# Nanobody substitutions at a helical site on a DUF309 protein

A site that mixes aromatic rings with charges of both signs asks a binder to cover nonpolar surface without leaving charged groups buried and unpaired. A largely helical face of a DUF309 domain-containing protein from Chloroflexota posed this problem for a nanobody (VHH).

Target sequence: MNADCDGKLPPKVLEGLRLFNEKQFFESHEELEDAWREERGQIRSLYQGVLQAAVTYFHISRGNYEGGVKMHERCMKLLKDYPDVCRGINVGKLKRDLEAVNEELKRLGEERVKEFDQSLFKDLEWNEKRLWLCDRCGTQMHEKNCKVTCPNCGNRFDCSDLNLYFD

Starting nanobody: EVQLVESGGGLVQAGGSLRLSCAASGSILNSYPKRWYRQAPGKQRELVASILDNGTTNYVDSVKGRFTISRDNAENTLYLQMNSLKPEDTAVYYCWDVDITYYLKQYWGQGTQVTVSS

Computed backbone of the complex, before any changes:
Amino acid sequence: MNADCDGKLPPKVLEGLRLFNEKQFFESHEELEDAWREERGQIRSLYQGVLQAAVTYFHISRGNYEGGVKMHERCMKLLKDYPDVCRGINVGKLKRDLEAVNEELKRLGEERVKEFDQSLFKDLEWNEKRLWLCDRCGTQMHEKNCKVTCPNCGNRFDCSDLNLYFD
Amino acid sequence: EVQLVESGGGLVQAGGSLRLSCAASGSILNSYPKRWYRQAPGKQRELVASILDNGTTNYVDSVKGRFTISRDNAENTLYLQMNSLKPEDTAVYYCWDVDITYYLKQYWGQGTQVTVSS
Repeated sequence: MNADCDGKLPPKVLEGLRLFNEKQFFESHEELEDAWREERGQIRSLYQGVLQAAVTYFHISRGNYEGGVKMHERCMKLLKDYPDVCRGINVGKLKRDLEAVNEELKRLGEERVKEFDQSLFKDLEWNEKRLWLCDRCGTQMHEKNCKVTCPNCGNRFDCSDLNLYFD
Repeated sequence: EVQLVESGGGLVQAGGSLRLSCAASGSILNSYPKRWYRQAPGKQRELVASILDNGTTNYVDSVKGRFTISRDNAENTLYLQMNSLKPEDTAVYYCWDVDITYYLKQYWGQGTQVTVSS
């Protein structure tokens, strides 16, 4: 797979992620949608997936059951084929958080959507630099000058030698 | 099909006042929030003021204390009172609304010109 997960996040994406974690889901989606409109490459579907996660939480927070269910389905369709980390975003965690939200939403049903426990809206995790996970212990590795070391077990490599999606 | 129509723009001397109005030609079922934007020549469109369904307002710093956003729910009309106008307020002003029922459908007015002369 030749997903463009190695690039940096644009400033509007970073602002959208910060707004998401401030629970400003409508405003988060606006920044992410602008970034999505500006992006010409396939990576734009990552931004679209994250903005649809924001819209999912927005609808639920406003008591819109059908909007929450429909947008969750669209969001997961976009995110399903992304690796657990893409452009520093922990997409794996986002997918798990979205599933937990959808399970609770469906358990409550339309009549009880206003009872939704909004503490289930967990924070996005991201690093403005490429996120490296140690293949020995799973700890997030430290990167400096393209030297990547695990602070837990001492594993290391040069980041140019470890592109996981060479053809 | 909803259309937003702005009015009240024009030419005014620095220090003067204008009141912009935005009337919707139809019903927006679930509106949240309502906004005024402006676009000066050669610049990107910028947010000026926002009002939420609970009445909370926000303004860009350059207009705080001079501009007031308000709405009349009965008339489905959004207002922007602009006082102490400056030449840098010269722009096309747009009202903006959104239907948040499902896909967050946005609506833009055609714009009204505000020109502030020194």

All structures and changes in binding were computed predictions, not measurements. Numbering is sequential along each chain and follows no antibody scheme. In each trial, a script made substitutions in the working design, the best nanobody up to that point.

## The aromatic patch and its flanking charges

In the starting model, binder Y32 and P33 of CDR1 joined W96, V98, I100 and L104 of CDR3 in covering target F26 and F58. Salt bridges linked binder R35 to target E30 and binder D53 to target R62, while binder residues 101 to 103 ran alongside the target from H59 to R74.

Trial 1 combined R35→S, I100→H, Y102→K and L104→Y, which greatly weakened the predicted association relative to the starting design. No reliable pose emerged, so the new contacts were unknown. Serine could not reproduce the salt bridge to target E30, and tyrosine may have been too large for the leucine's place among target F26, H29, V55 and F58.

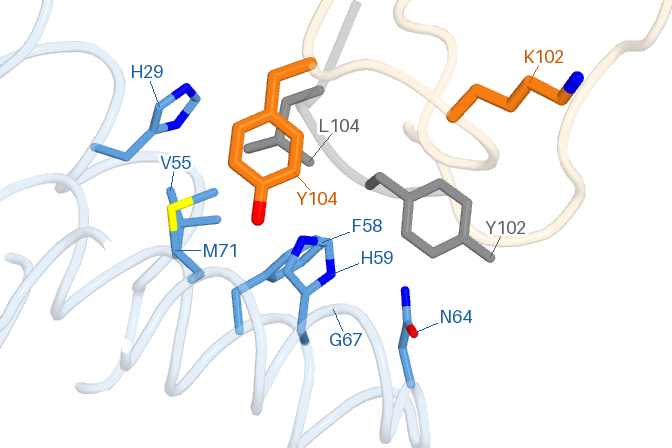
L104→Y and Y102→K overlaid on the earlier pose, with old side chains gray, new ones orange and target residues, including H29, V55, F58 and H59, blue. Dashes in these pictures mark polar contacts in a single prediction; the text counts only contacts that most of the models share.

In trial 2, the N58→T, I100→T form was predicted to grip the target far more tightly and became the working design. Binder position 58, in CDR2, made no lasting contact before or after. T100 lay against target F58 as isoleucine had, and binder Y32 gained contact with target F26. The smaller threonine may have let the loops settle over the aromatic patch, although neither substitution was tested alone.

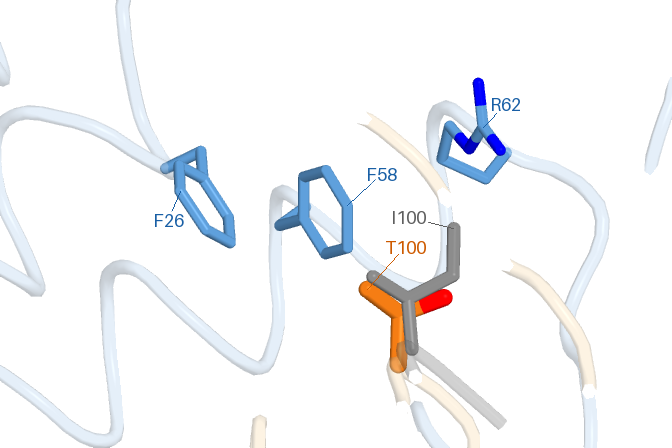
I100→T with target F26, F58 and R62.

For trial 3, R35→E with L104→Y, predicted affinity was sharply down. The variant could not be placed with confidence. Glutamate would face target E30 with a like charge, plausibly turning attraction into repulsion, and the bulkier residue 104 may have added crowding.

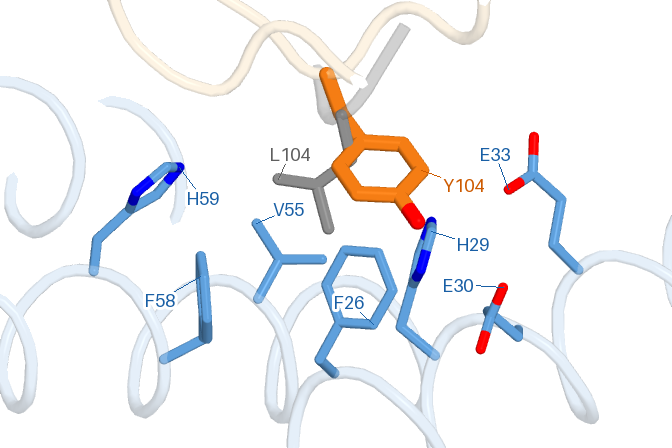
L104→Y overlaid on the earlier pose near target F26, H29, V55 and F58.

## CDR3 along the target helix

Trial 4 introduced Y102→V, which strengthened the predicted association relative to the working design and was carried forward. The tyrosine had hydrogen-bonded to target E66 and rested against E66, G67 and K70. Valine kept only the K70 contact and the backbone hydrogen bond to target H59. These losses do not explain the gain; a compact, β-branched residue may simply have suited the loop's conformation better.

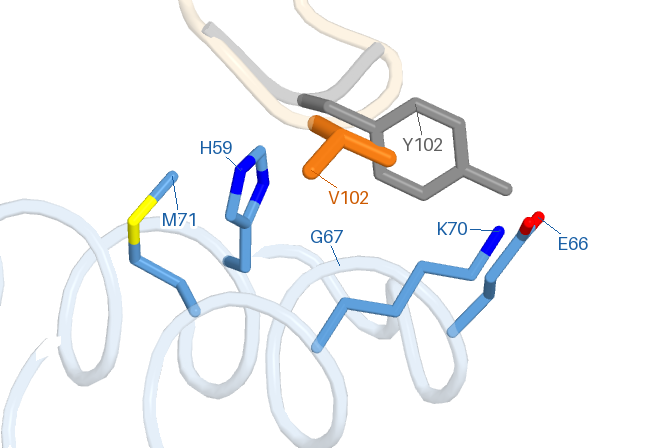
Y102→V with target H59, E66, G67, K70 and M71.

In trial 5, the form bearing I28→T, P33→A, N54→D and Y103→L was modelled as holding the target more tightly, and all four were retained. Binder positions 28 and 54 had no persistent contacts in either form, and A33 gave up the proline's contact with target F26. L103 still touched target R74 but, unlike the tyrosine, not M71, which binder V102 now reached. Repacking along this helix may have helped, but the individual contributions were unresolved.

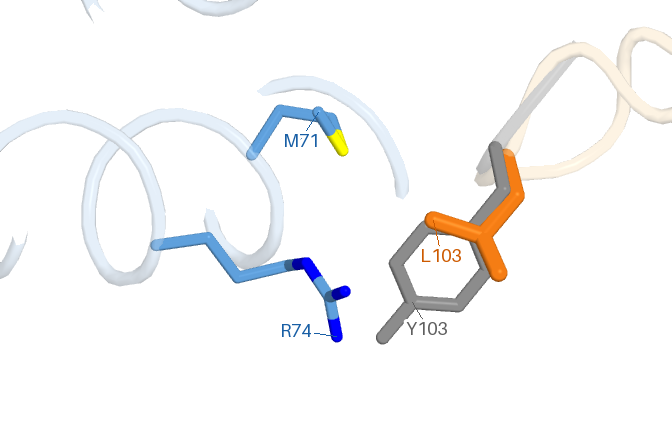
Y103→L with target M71 and R74.

## CDR1 and CDR3 across the site

Trial 6 paired Y32→T with L104→Y, and computed affinity fell steeply. No dependable complex was obtained. Binder Y32 had spanned target F26, F58 and R62, a reach threonine probably could not match, while the enlargement at 104 may have disturbed the same two rings.

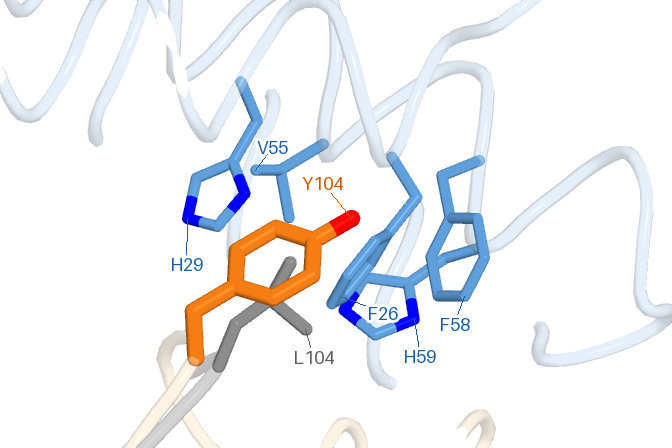
L104→Y overlaid on the earlier pose near target F26, H29, V55, F58 and H59.

Trial 7 tested R35→H alone, which greatly weakened the modelled association compared with the working design. The pose became uncertain. Histidine is shorter than arginine and mostly uncharged at neutral pH, so loss of the salt bridge to target E30 was the likely cause.

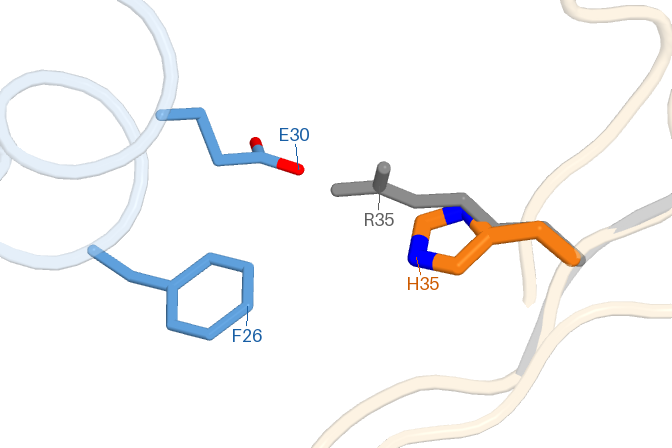
R35→H overlaid on the earlier pose near target F26 and E30.

In trial 8, the V102→I form was expected to grip about as tightly as the working design, and valine was kept. Isoleucine preserved the backbone bond to target H59 and the packing against K70 and M71, and also touched E66. The position appeared to accept an extra carbon without benefiting from it.

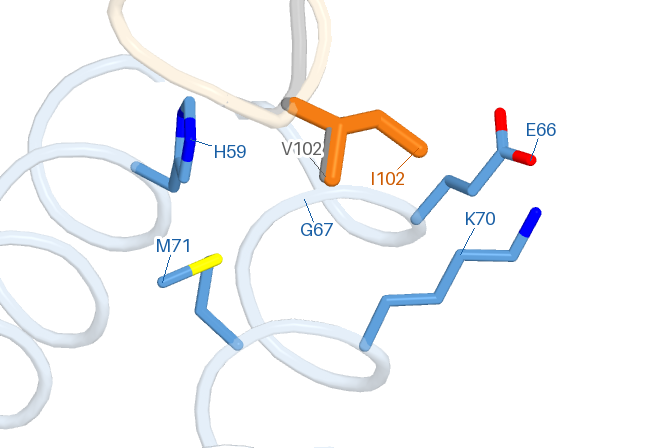
V102→I with target H59, E66, K70 and M71.

With Y32→D and R35→Y in trial 9, predicted affinity dropped markedly. The binding arrangement was unresolved. Aspartate replaced a ring that had covered target F26 and F58 with a small charged group, and tyrosine offered no positive charge to target E30; either could have been costly.

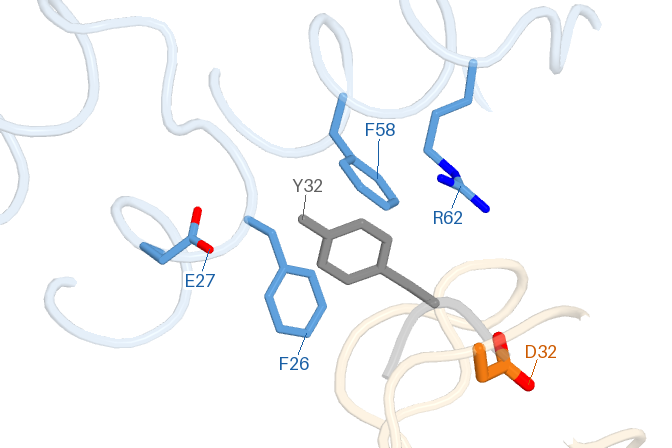
Y32→D overlaid on the earlier pose near target F26, E27, F58 and R62.

Trial 10 introduced W96→N, which left the predicted association much weaker than that of the working design. The tryptophan had leaned on target F26, whereas asparagine made no stable contact. Binder V102 also lost target M71, suggesting that the large indole both covered F26 and supported the shape of CDR3.

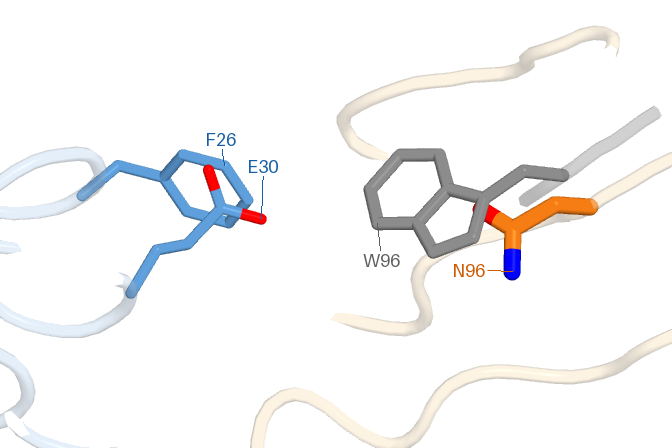
W96→N with target F26 and E30.

## The aromatic patch and the adjoining target loop

In trial 11, the Y32→K, R35→K, T100→Y, T101→L form was predicted to hold the target far less tightly. It yielded no trustworthy pose. Lysine kept the charge at 35 but not arginine's hydrogen-bonding geometry, and both 32 and 100 changed shape beside target F58. Whether lysine alone could have paired with target E30 remained open.

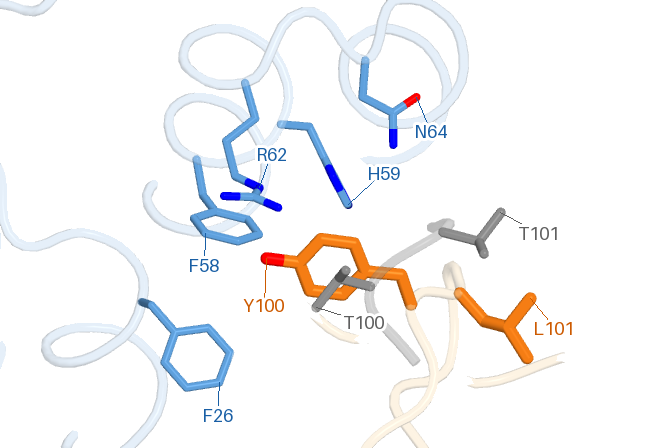
T100→Y and T101→L overlaid on the earlier pose near target F58, H59, R62 and N64.

For V98→F with T101→H in trial 12, modelled affinity was far lower. F98 touched target H29 as well as F26. H101 kept the backbone bond to target N64 and added a hydrogen bond to E66, while binder T100 gained a backbone bond to N64. However, binder W96 and L104 both lost target F26, and binder V102 lost target M71. The larger ring at 98 may have displaced its neighbours, at a cost the new bonds did not repay.

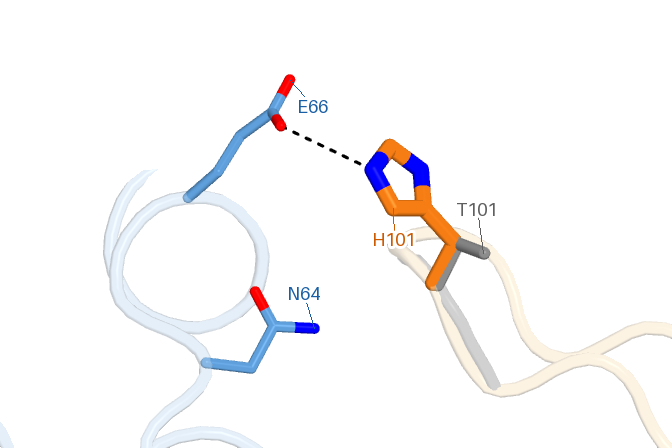
T101→H with target N64 and E66.

Trial 13 combined Y32→R, R35→L, D53→E and V98→S, severely weakening the computed association relative to the working design. The new contacts could not be established. The set removed the partner of target E30, lengthened the partner of target R62 and put polar groups beside target F26, so several causes were plausible.

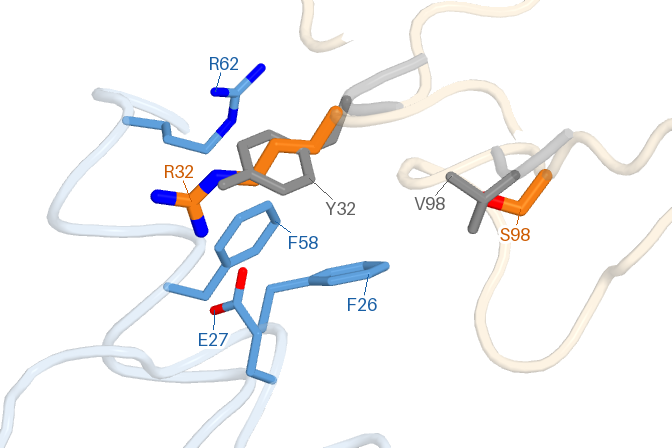
Y32→R and V98→S overlaid on the earlier pose near target F26, E27, F58 and R62.

In trial 14, the Y32→D, V98→I, T101→K, L103→W form had a much looser predicted grip. It lacked a well-defined pose even though binder R35 and D53 were intact, suggesting that these charges were insufficient by themselves. Loss of the ring at 32, or added bulk near target F26 and R74, may have contributed.

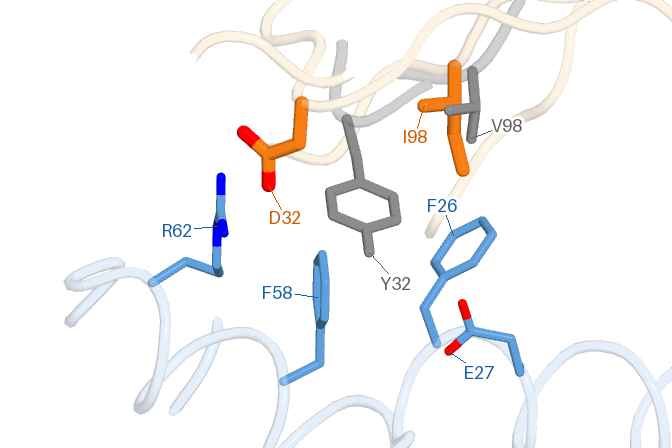
Y32→D and V98→I with target F26, E27, F58 and R62.

Trial 15 brought Y32→H, R35→P, T100→S and T101→I together, and expected affinity went sharply down. No convincing placement was found. Proline removed the charge facing target E30 and may also have distorted the binder's β-strand, which left the other substitutions hard to judge.

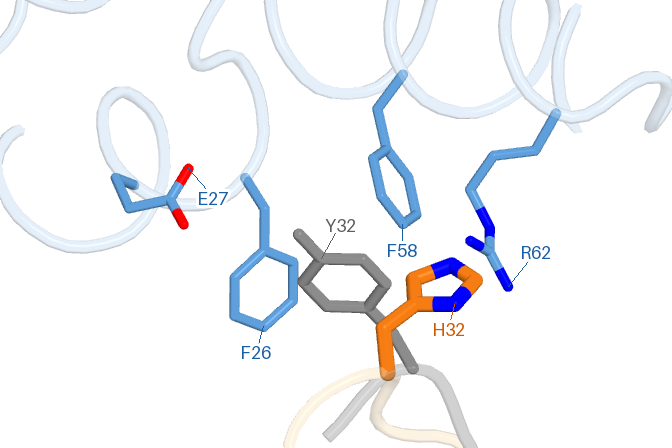
Y32→H overlaid on the earlier pose near target F26, E27, F58 and R62.

## The charged margins

In trial 16, S31→T, T100→I, V102→Y and L103→E weakened the predicted association relative to the working design. Binder position 31 still made no sustained contact. I100 remained against target F58, and Y102 recovered its hydrogen bond to target E66. E103 touched target M71 and formed a salt bridge with R74. These added polar contacts did not rescue the set, perhaps because it reversed the favorable substitution of trial 4 and part of trial 2.

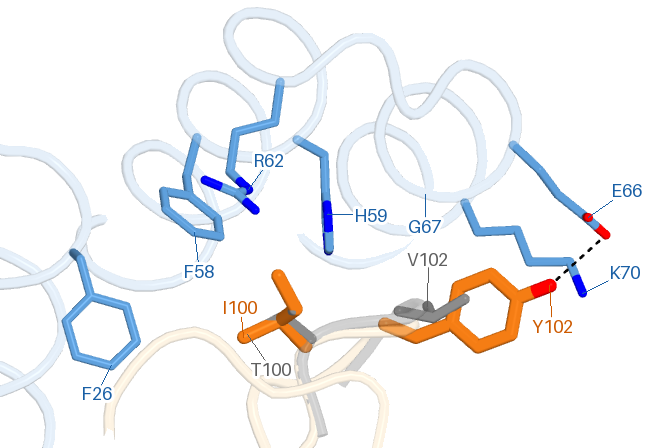
V102→Y and T100→I with target F58, H59, E66, G67 and K70.

In trial 17, the R35→L form was computed to grip far less tightly. The model gave no settled binding mode. Leucine cannot pair with target E30, and this result, like that for histidine, pointed to a need for a long, positively charged side chain.

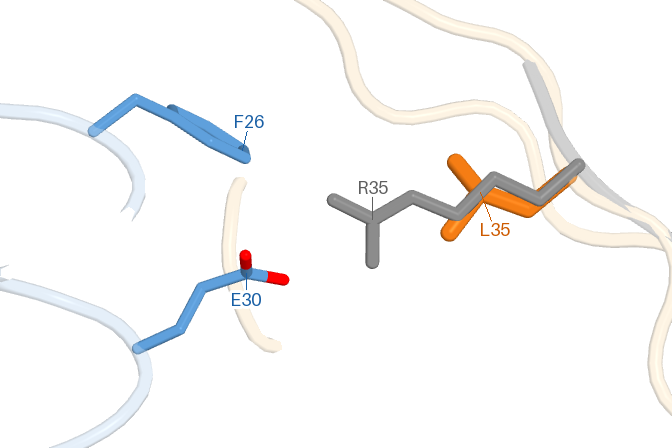
R35→L overlaid on the earlier pose near target F26 and E30.

For trial 18, Y32→R with V102→N, predicted affinity was greatly reduced. The pose was again unreliable. Arginine at 32 may have been repelled by target R62, and polar asparagine may have been a poor replacement for valine against target K70 and M71.

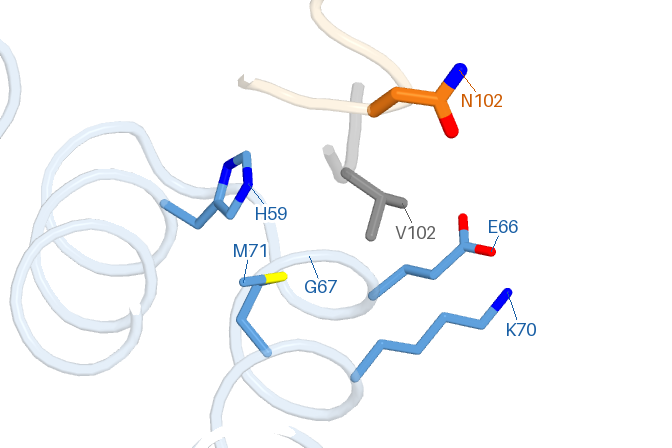
V102→N overlaid on the earlier pose near target H59, E66, K70 and M71.

## The interface as a whole

The best design overall came from trial 5 and was predicted to bind far more strongly than the start, with a confidently modelled interface. It carried I28→T, P33→A, N54→D, N58→T, I100→T, Y102→V and Y103→L.

Final nanobody: EVQLVESGGGLVQAGGSLRLSCAASGSTLNSYAKRWYRQAPGKQRELVASILDDGTTTYVDSVKGRFTISRDNAENTLYLQMNSLKPEDTAVYYCWDVDTTVLLKQYWGQGTQVTVSS

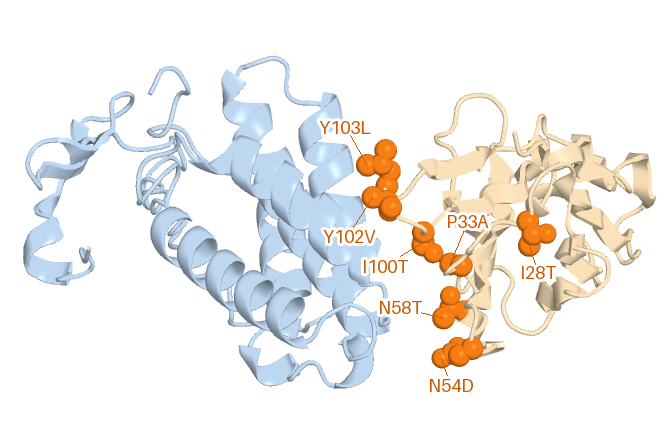
The final complex, with the target pale blue, the binder pale orange and side chains that differ from the start as orange spheres.

The predictions favored a close-fitting cover over target F26 and F58, flanked by complementary charges. Single substitutions supported binder arginine at 35 opposite target E30, tryptophan at 96 against F26, and valine or isoleucine rather than tyrosine at 102. Combined substitutions suggested, less firmly, keeping tyrosine at 32, compact valine and threonine at 98 and 100, and leucine at 103 and 104. The best design also preserved the salt bridge from binder D53 to target R62, and the backbone bonds from binder 101 and 102 to target N64 and H59, respectively.

The predictions disfavored removing the charge at binder 35 or the large ring at 96 and, more tentatively, replacing Y32 or placing aromatic bulk at 98 or 104. Extra hydrogen bonds or salt bridges at the margins did not appear to compensate for poorly fitting side chains.